# Mutational analysis of a minibinder against CheW

The target was chemotaxis protein CheW from an unclassified Treponema.

Target sequence: MDNGEIGVTDGNQYLTFDIGEERYAVKVASVEVVLEMAAVTRVPKCPPHIRGVINHRGSVVPVVDLRVVFGLEPAELSAGASVIVSQVKFEGEILTAGVLADAVQEVVEIDEGFMEPPPSFGSRMDGKFVQGIGKRGNDFVILLDLESALSAASGAKDRI

Starting binder sequence: SSAFRREYRYIIAAAGLAAAENGVPVREFFSKMSKEQIEEALEELKEYSPEDYEILYRKIYEQ

Modelled complex:
């Protein structure tokens, strides 16, 4: 990195991570910290997409399991699992939430010129929380709109 | 999306109740949350379960 400052150029910078067989990314500007091997406390009577909570700097932070949001099989946390602590804006309110990831990879730059509309994922993942598909070398990365993905989780109870 | 914000508040309250049931001091559990945040969480818990609300309310305010 020429300048090393994340906040100056983070409009094009993304944190990549794995969930299941696929690689995802979120804008690095929304990421507060990545907690490796975080102890997530189960909370009874929570919706299924909530893995539990963590204590982050004295605050209670819900941890979202995007596998459930995406309609994937539940899985046990691996030894490399991480919680991506993010700040996300909802109707003018900033909420801090954790996102479970099987592995956190790296910060990469993805230009708009390398984004493609999501043509077909073959999954139940609604395109409304996918910004696009980024190309990094020979790999493809699903670019998430984190606000939309978390909102979709709450809307999942419209199953009737 | 107001549904997610309400759900978020419920999760906070549910976590506080679980902590209290496991002997964690509720004051310590909520140590960095504002009174407004705690009150909003309690109101959401009340919508789901008035019984659980009463338990958590007493743990927060009567001890």
């Amino acid at each position: 990195m020429d300048n090393g400052e994340i906040g100056v150029t983070d409009g094009n910078q993304y944190l990549t991570f794995d969930i299941g067989e696929e690689r995802y990314a979120v804008k690095v500007a929304s990421v507060e910290v990545v907690l490796e091997m975080a102890a997530v406390t189960r909370v009874p009577k929570c919706p299924p997409h909530i893995r539990g909570v963590i204590n982050h700097r004295g605050s209670v932070v819900p941890v979202v399991d995007l596998r459930v949001v995406f309609g994937l099989e539940p899985a046990e946390l691996s030894a490399g699992a991480s919680v991506i602590v993010s700040q996300v804006k909802f109707e003018g309110e900033i909420l801090t939430a954790g996102v479970l990831a099987d592995a956190v990879q790296e910060v990469v730059e993805i230009d708009e010129g390398f984004m493609e509309p999501p043509p077909s994922f073959g999954s139940r993942m609604d395109g409304k929380f996918v910004q696009g598909i980024g190309k990094r070398g020979n790999d493809f990365v699903i670019l998430l709109d984190l606000e939309s993905a978390l909102s979709a989780a709450s809307g999942a109870k419209d199953r009737i | 999306s107001s549904a997610f914000r309400r759900e978020y508040r419920y999760i906070i309250a549910a976590a506080g109740l679980a902590a209290a049931e496991n002997g964690v001091p509720v004051r310590e559990f909520f140590s960095k949350m504002s009174k407004e945040q705690i009150e909003e969480a309690l109101e959401e818990l009340k919508e789901y379960s008035p019984e659980d609300y009463e338990i958590l309310y007493r743990k927060i305010y009567e001890q």

All structures and binding effects described here came from computation rather than measurement.

## 1. Binder position 4

Phenylalanine 4, in the binder's first helix, was mutated to tyrosine. It had rested against target Phe90, Leu95, Leu150 and Ser154. Predicted affinity decreased, and the starting design remained the template. The ring kept its hydrophobic partners but lost Ser154, and binder Tyr8 lost its hydrogen bond to the target Thr96 backbone. The added hydroxyl probably suited this largely nonpolar site poorly.

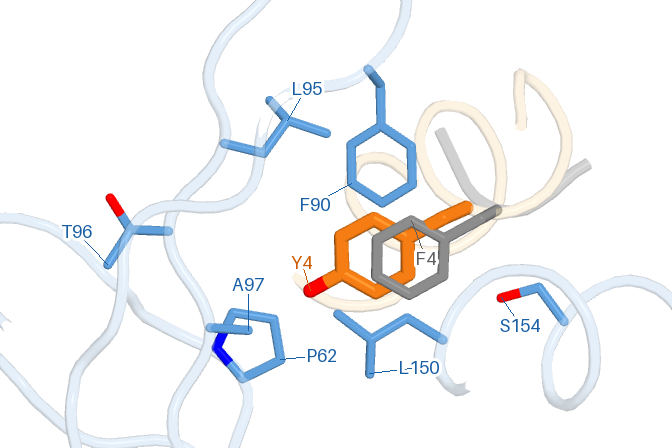
Phenylalanine 4 to tyrosine near target Phe90, Leu95 and Leu150, with the old side chain gray, the new orange and target residues blue. In every panel, a dashed line is a polar contact in that particular model; the description keeps to bonds found in a majority of the models.

## 2. Binder positions 2 and 11

This variant combined serine 2 to glutamine with isoleucine 11 to glutamine. Ser2 had grazed target Glu91, while Ile11 had nestled against target Cys46, Ile50 and Pro62. The pair was predicted to bind far worse and was discarded. No reliable binding geometry emerged. A polar amide in the hydrophobic site at 11 was the likelier cause, although neither mutation was tested alone.

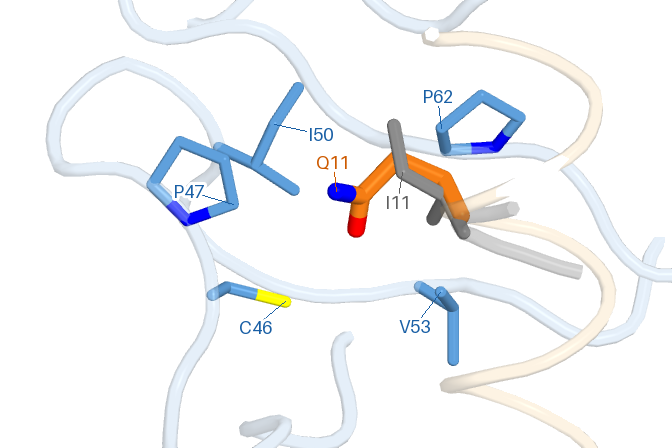
Isoleucine 11 to glutamine near target Cys46, Ile50 and Pro62.

## 3. Binder position 32

Lysine 32, a loop residue lying against target Gly58, was changed to glycine. Predicted affinity increased, and this variant became the template. The Gly32 backbone hydrogen-bonded to target Ser59 and to the backbone of Gly58, and binder Phe30 gained contact with target Val60. Glycine's conformational freedom may have let the loop settle against the target.

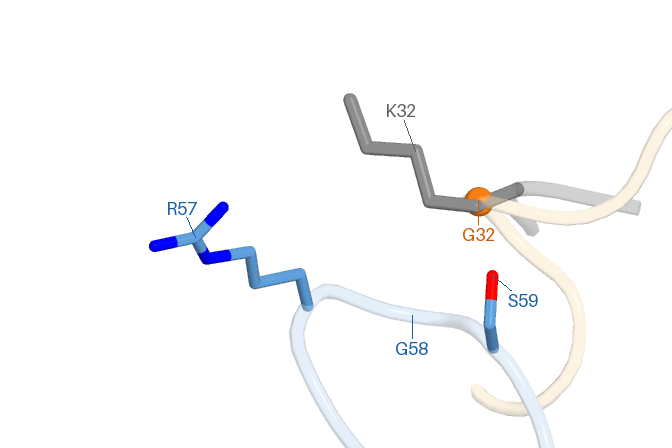
Lysine 32 to glycine beside target Gly58 and Ser59.

## 4. Binder positions 30 and 33

Phenylalanine 30 to tyrosine, in the second helix, was paired with methionine 33 to leucine, in the following loop. Both original residues had touched target Val60, and Met33 also Ser59. Predicted affinity was essentially unchanged, so the template stood. Tyr30 retained Val60, while Leu33 kept only Ser59. These conservative replacements apparently offered little new.

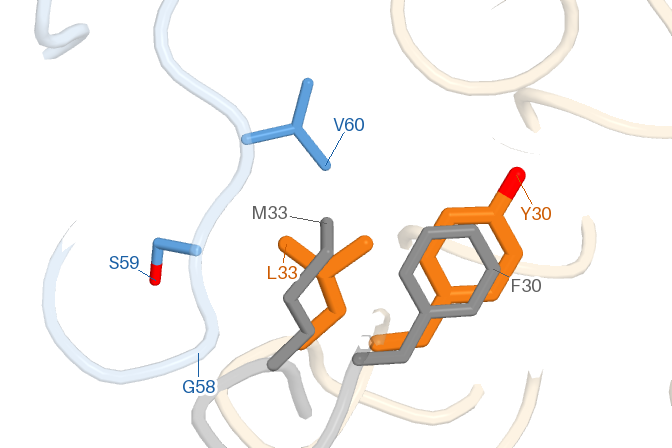
Phenylalanine 30 to tyrosine and methionine 33 to leucine near target Ser59 and Val60.

## 5. Binder positions 7 and 8

The mutations were glutamate 7 to lysine and tyrosine 8 to glutamate. Glu7 had touched target Pro47 and hydrogen-bonded to His49 and Ser154. Tyr8 had contacted target Pro62, Leu95 and Thr96, hydrogen-bonding to the Thr96 backbone. Together they were expected to hurt binding severely and were dropped. The binder could not be placed with confidence. Losing hydrogen-bond acceptors at 7 and putting a charge among nonpolar residues at 8 could both have contributed.

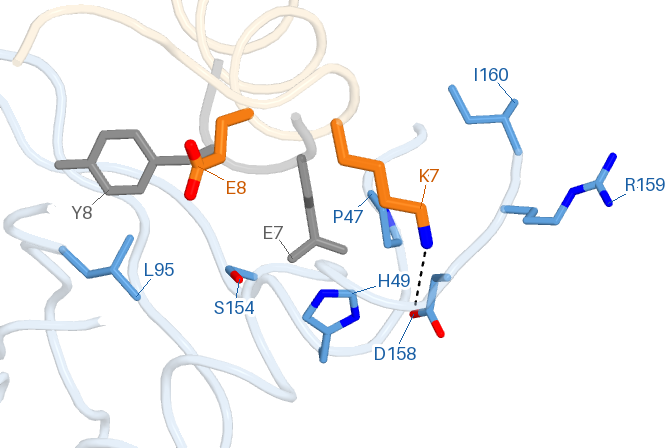
Glutamate 7 to lysine and tyrosine 8 to glutamate near target His49, Leu95 and Ser154.

## 6. Binder positions 9 and 18

Arginine 9 to tyrosine was combined with alanine 18 to phenylalanine, both in the first helix. Arg9 had made no persistent target contact, and Ala18 had only brushed target Pro44. The variant was predicted to bind better and replaced the template. Tyr9 hydrogen-bonded to target Glu93 and leaned on Leu95, while Phe18 covered target Thr41 and Pro44. Either ring could have helped by extending the interface.

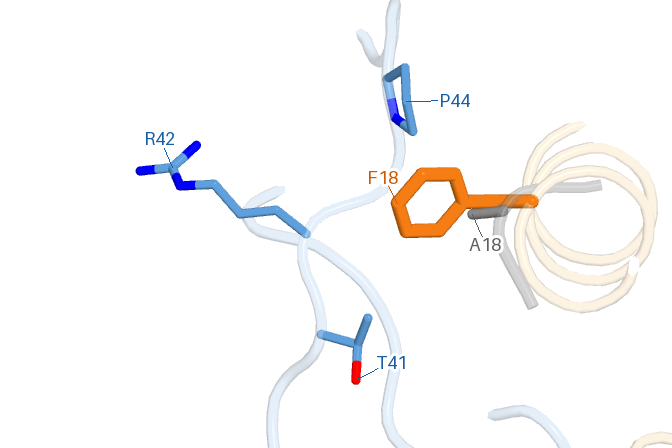
Alanine 18 to phenylalanine near target Thr41 and Pro44.

## 7. Binder positions 4 and 5

Phenylalanine 4 to tyrosine was joined by arginine 5 to phenylalanine. Phe4 had contacted target Phe90, Leu95, Leu150 and Ser154, and Arg5 had formed a salt bridge with target Glu93. Predicted affinity fell, and neither mutation was kept. Tyr4 held the same partners, while Phe5 traded the salt bridge for contact with Leu95. Variant 1 suggested that the hydroxyl at 4 was at least partly responsible.

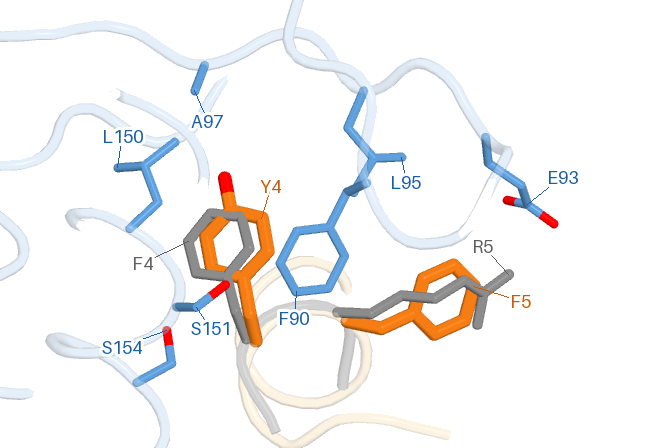
Phenylalanine 4 to tyrosine and arginine 5 to phenylalanine near target Phe90, Glu93 and Leu95.

## 8. Binder position 5

Arginine 5, salt-bridged to target Glu93, was mutated to isoleucine. The change was predicted to be neutral and was not adopted. Ile5 met target Phe90, while binder Glu40 now lay near the like-charged Glu93. The salt bridge thus seemed replaceable, perhaps because hydrophobic contact compensated.

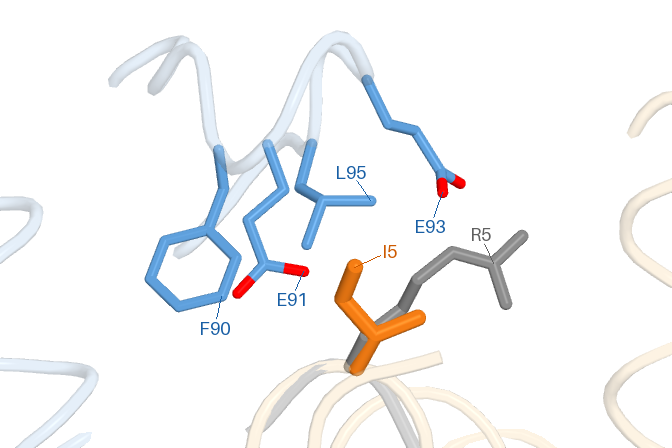
Arginine 5 to isoleucine near target Phe90 and Glu93.

## 9. Binder position 8

Tyrosine 8 was changed to serine. It had lain across target Pro62, Leu95 and Thr96, hydrogen-bonding to the Thr96 backbone. Predicted affinity decreased sharply, and the template was retained. Ser8 scarcely reached Pro62, and binder Tyr9 lost its hold on target Glu93 and Leu95. Serine was presumably too short to supply either the packing or the hydrogen bond.

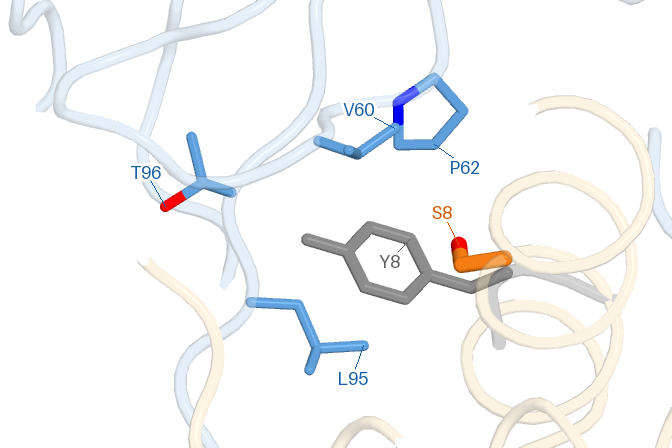
Tyrosine 8 to serine near target Pro62, Leu95 and Thr96.

## 10. Binder positions 14 and 33

Alanine 14 to leucine, in the first helix, accompanied methionine 33 to glutamine. Ala14 had had marginal contact with target Val43, and Met33 had rested on target Ser59 and Val60. The combination was expected to help binding and became the template. Leu14 reached target Lys45 and Cys46, while Gln33 preserved methionine's contacts and added a hydrogen bond to the Val60 backbone. The added packing, the new bond or both could explain the gain.

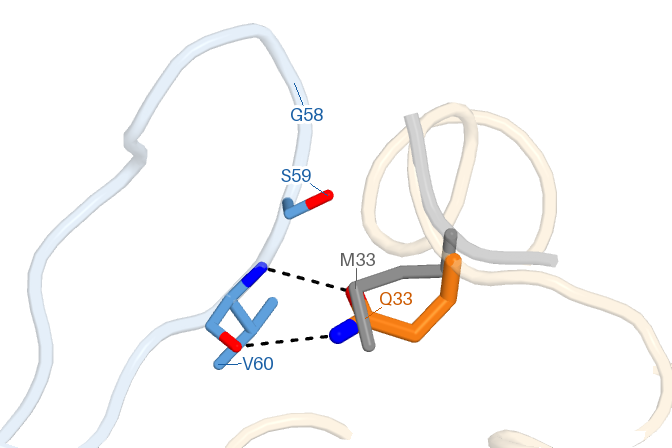
Methionine 33 to glutamine beside target Ser59 and Val60.

## 11. Binder position 18

Phenylalanine 18, now touching only target Pro44, was mutated to asparagine. Predicted affinity hardly moved, and Phe18 stayed. Asn18 also contacted Pro44, suggesting that this position did not need an aromatic ring in this template.

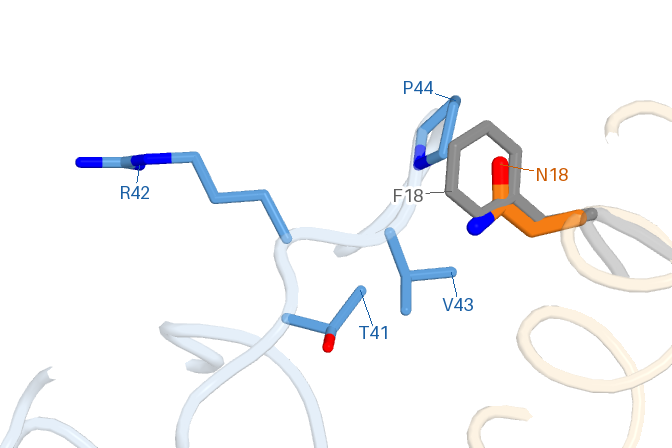
Phenylalanine 18 to asparagine near target Pro44.

## 12. Binder positions 11 and 18

This variant carried isoleucine 11 to alanine and phenylalanine 18 to tyrosine. Ile11 had contacted target Cys46, Pro47, Ile50 and Pro62, and Phe18 target Pro44. It was predicted to bind about as well as the template, which was kept. Ala11 retained Ile50 and Pro62, and Tyr18 added target Thr41. A small nonpolar residue appeared tolerable at 11, although Tyr18 may have offset some loss.

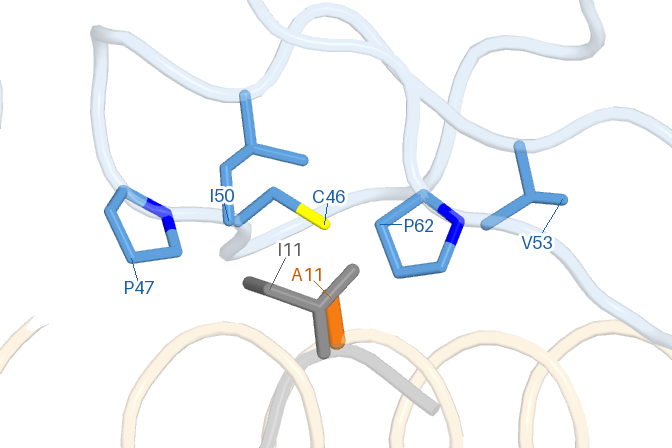
Isoleucine 11 to alanine near target Cys46, Ile50 and Pro62.

## 13. Binder positions 3 and 11

Alanine 3 to asparagine was tested with isoleucine 11 to valine. Ala3 had touched target Ser154, and Ile11 target Cys46, Pro47, Ile50 and Pro62. Neither predicted affinity nor the template changed appreciably. Asn3 contacted target Ala156 instead, and Val11 lost only Pro47. Alongside variants 2 and 12, this suggested that nonpolar character mattered more than size at 11.

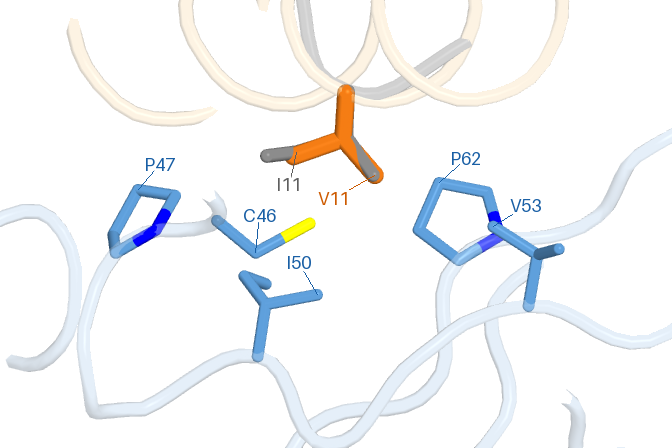
Isoleucine 11 to valine near target Cys46, Pro47, Ile50 and Pro62.

## 14. Binder positions 8 and 14

The mutations were tyrosine 8 to leucine and leucine 14 to tyrosine. Tyr8 had spanned target Pro62, Leu95, Thr96 and Ala97, with its hydrogen bond to the Thr96 backbone. Leu14 had touched target Lys45 and Cys46. A large decrease in affinity was predicted, and both were rejected. Leu8 kept only Pro62 and Leu95, while Tyr14 exchanged Cys46 for target Val43. Given variant 9, losing tyrosine's reach and hydrogen bond at 8 probably mattered, though Tyr14 may have contributed.

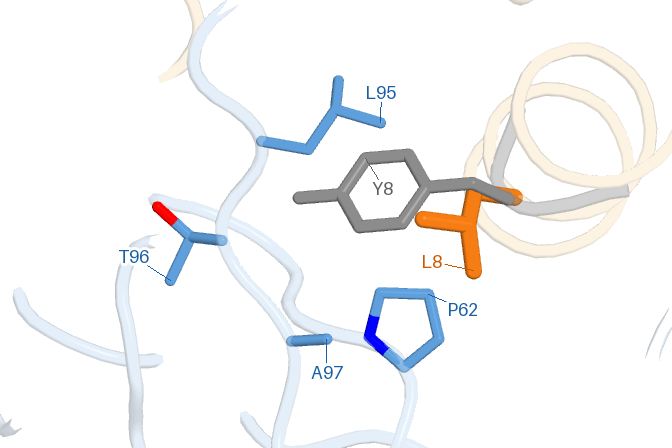
Tyrosine 8 to leucine near target Pro62, Leu95, Thr96 and Ala97.

## 15. Binder positions 2 and 7

Serine 2 to arginine was paired with glutamate 7 to serine. Ser2 had touched target Glu91, and Glu7 had hydrogen-bonded to target His49 and Ser154. The variant was predicted to bind worse and was set aside. Arg2 only skimmed Glu91 despite their opposite charges, and Ser7 lost the hydrogen bonds, probably being too short. Binder Asp52 also lost its salt bridge to target Lys45.

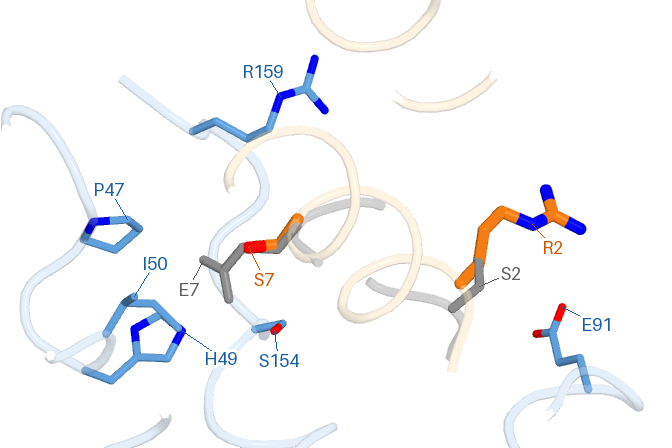
Serine 2 to arginine and glutamate 7 to serine near target His49, Glu91 and Ser154.

## 16. Binder position 29

Phenylalanine 29, which met target Val60 from the second helix, was changed to tyrosine. No clear effect on affinity was predicted, so Phe29 remained. Tyr29 kept Val60 and hydrogen-bonded through its own backbone to target Asn55, but binder Gln33 lost its packing against Val60. Gain and loss may have cancelled.

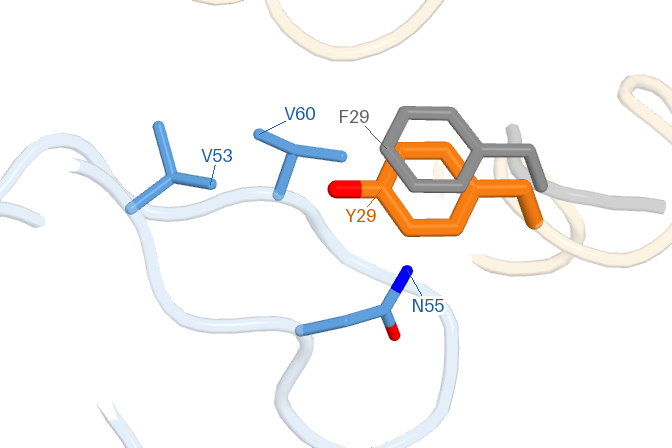
Phenylalanine 29 to tyrosine near target Asn55 and Val60.

## 17. Binder positions 3 and 9

Alanine 3 to phenylalanine was combined with tyrosine 9 to lysine. Ala3 had contacted target Ser154, while Tyr9 had hydrogen-bonded to target Glu93 and touched Leu95. The pair was expected to hurt binding and was not carried forward. Phe3 found no additional partner, and Lys9, like the earlier arginine, made no lasting contact. Binder Glu7 also lost its hydrogen bond to Ser154. Removing Tyr9 was a plausible cause, though not an isolated one.

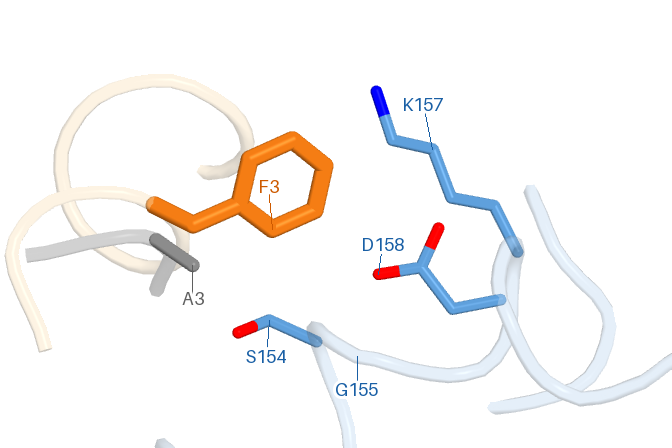
Alanine 3 to phenylalanine near target Ser154.

## 18. Binder position 7

Glutamate 7, hydrogen-bonded to target His49 and Ser154, was mutated to arginine. Predicted affinity decreased, leaving the template in place. Arg7 touched only target Pro47. As in variants 5 and 15, the site seemed to prefer a carboxylate able to bridge His49 and Ser154.

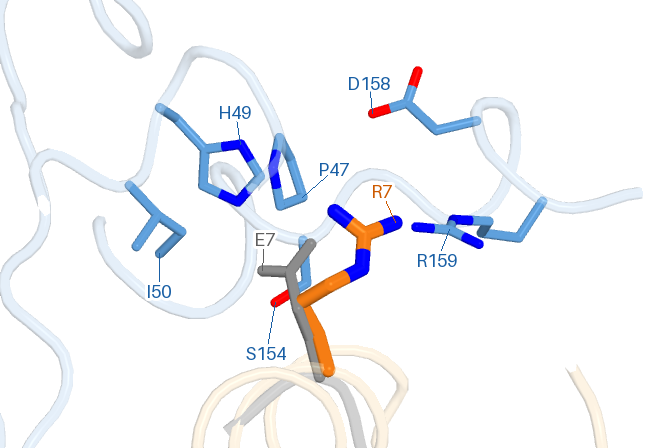
Glutamate 7 to arginine near target Pro47, His49 and Ser154.

## The final design

Variant 10 was the best overall, carrying Tyr9, Leu14, Phe18, Gly32 and Gln33. It was predicted to bind far better than the starting design, with a confidently modelled interface.

Final binder sequence: SSAFRREYYYIIALAGLFAAENGVPVREFFSGQSKEQIEEALEELKEYSPEDYEILYRKIYEQ

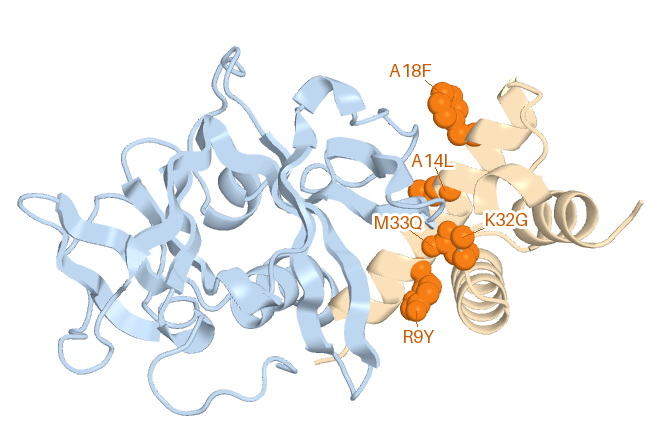
The final complex, with the target pale blue, the binder pale orange and side chains differing from the start as orange spheres.

## What the predictions favored

The binder's first helix carried most of the interface. The predictions favored phenylalanine at 4 against target Phe90, Leu95 and Leu150, glutamate at 7 bridging target His49 and Ser154, and especially tyrosine at 8, covering target Pro62 and Leu95 while bonding to the Thr96 backbone. Position 11 appeared to need a nonpolar side chain, with latitude in size. In the binder's loop, glycine at 32 was favored for backbone hydrogen bonds with target Gly58 and Ser59.

Tyrosine at 9, leucine at 14 and glutamine at 33 added contacts, although each was introduced with another mutation. Binder positions 5, 18 and 29 tolerated substitution. The predictions argued against tyrosine at 4, a basic residue at 7 and replacing Tyr8. Less certainly, they also disfavored serine at 7, a basic residue at 9 and a polar one at 11.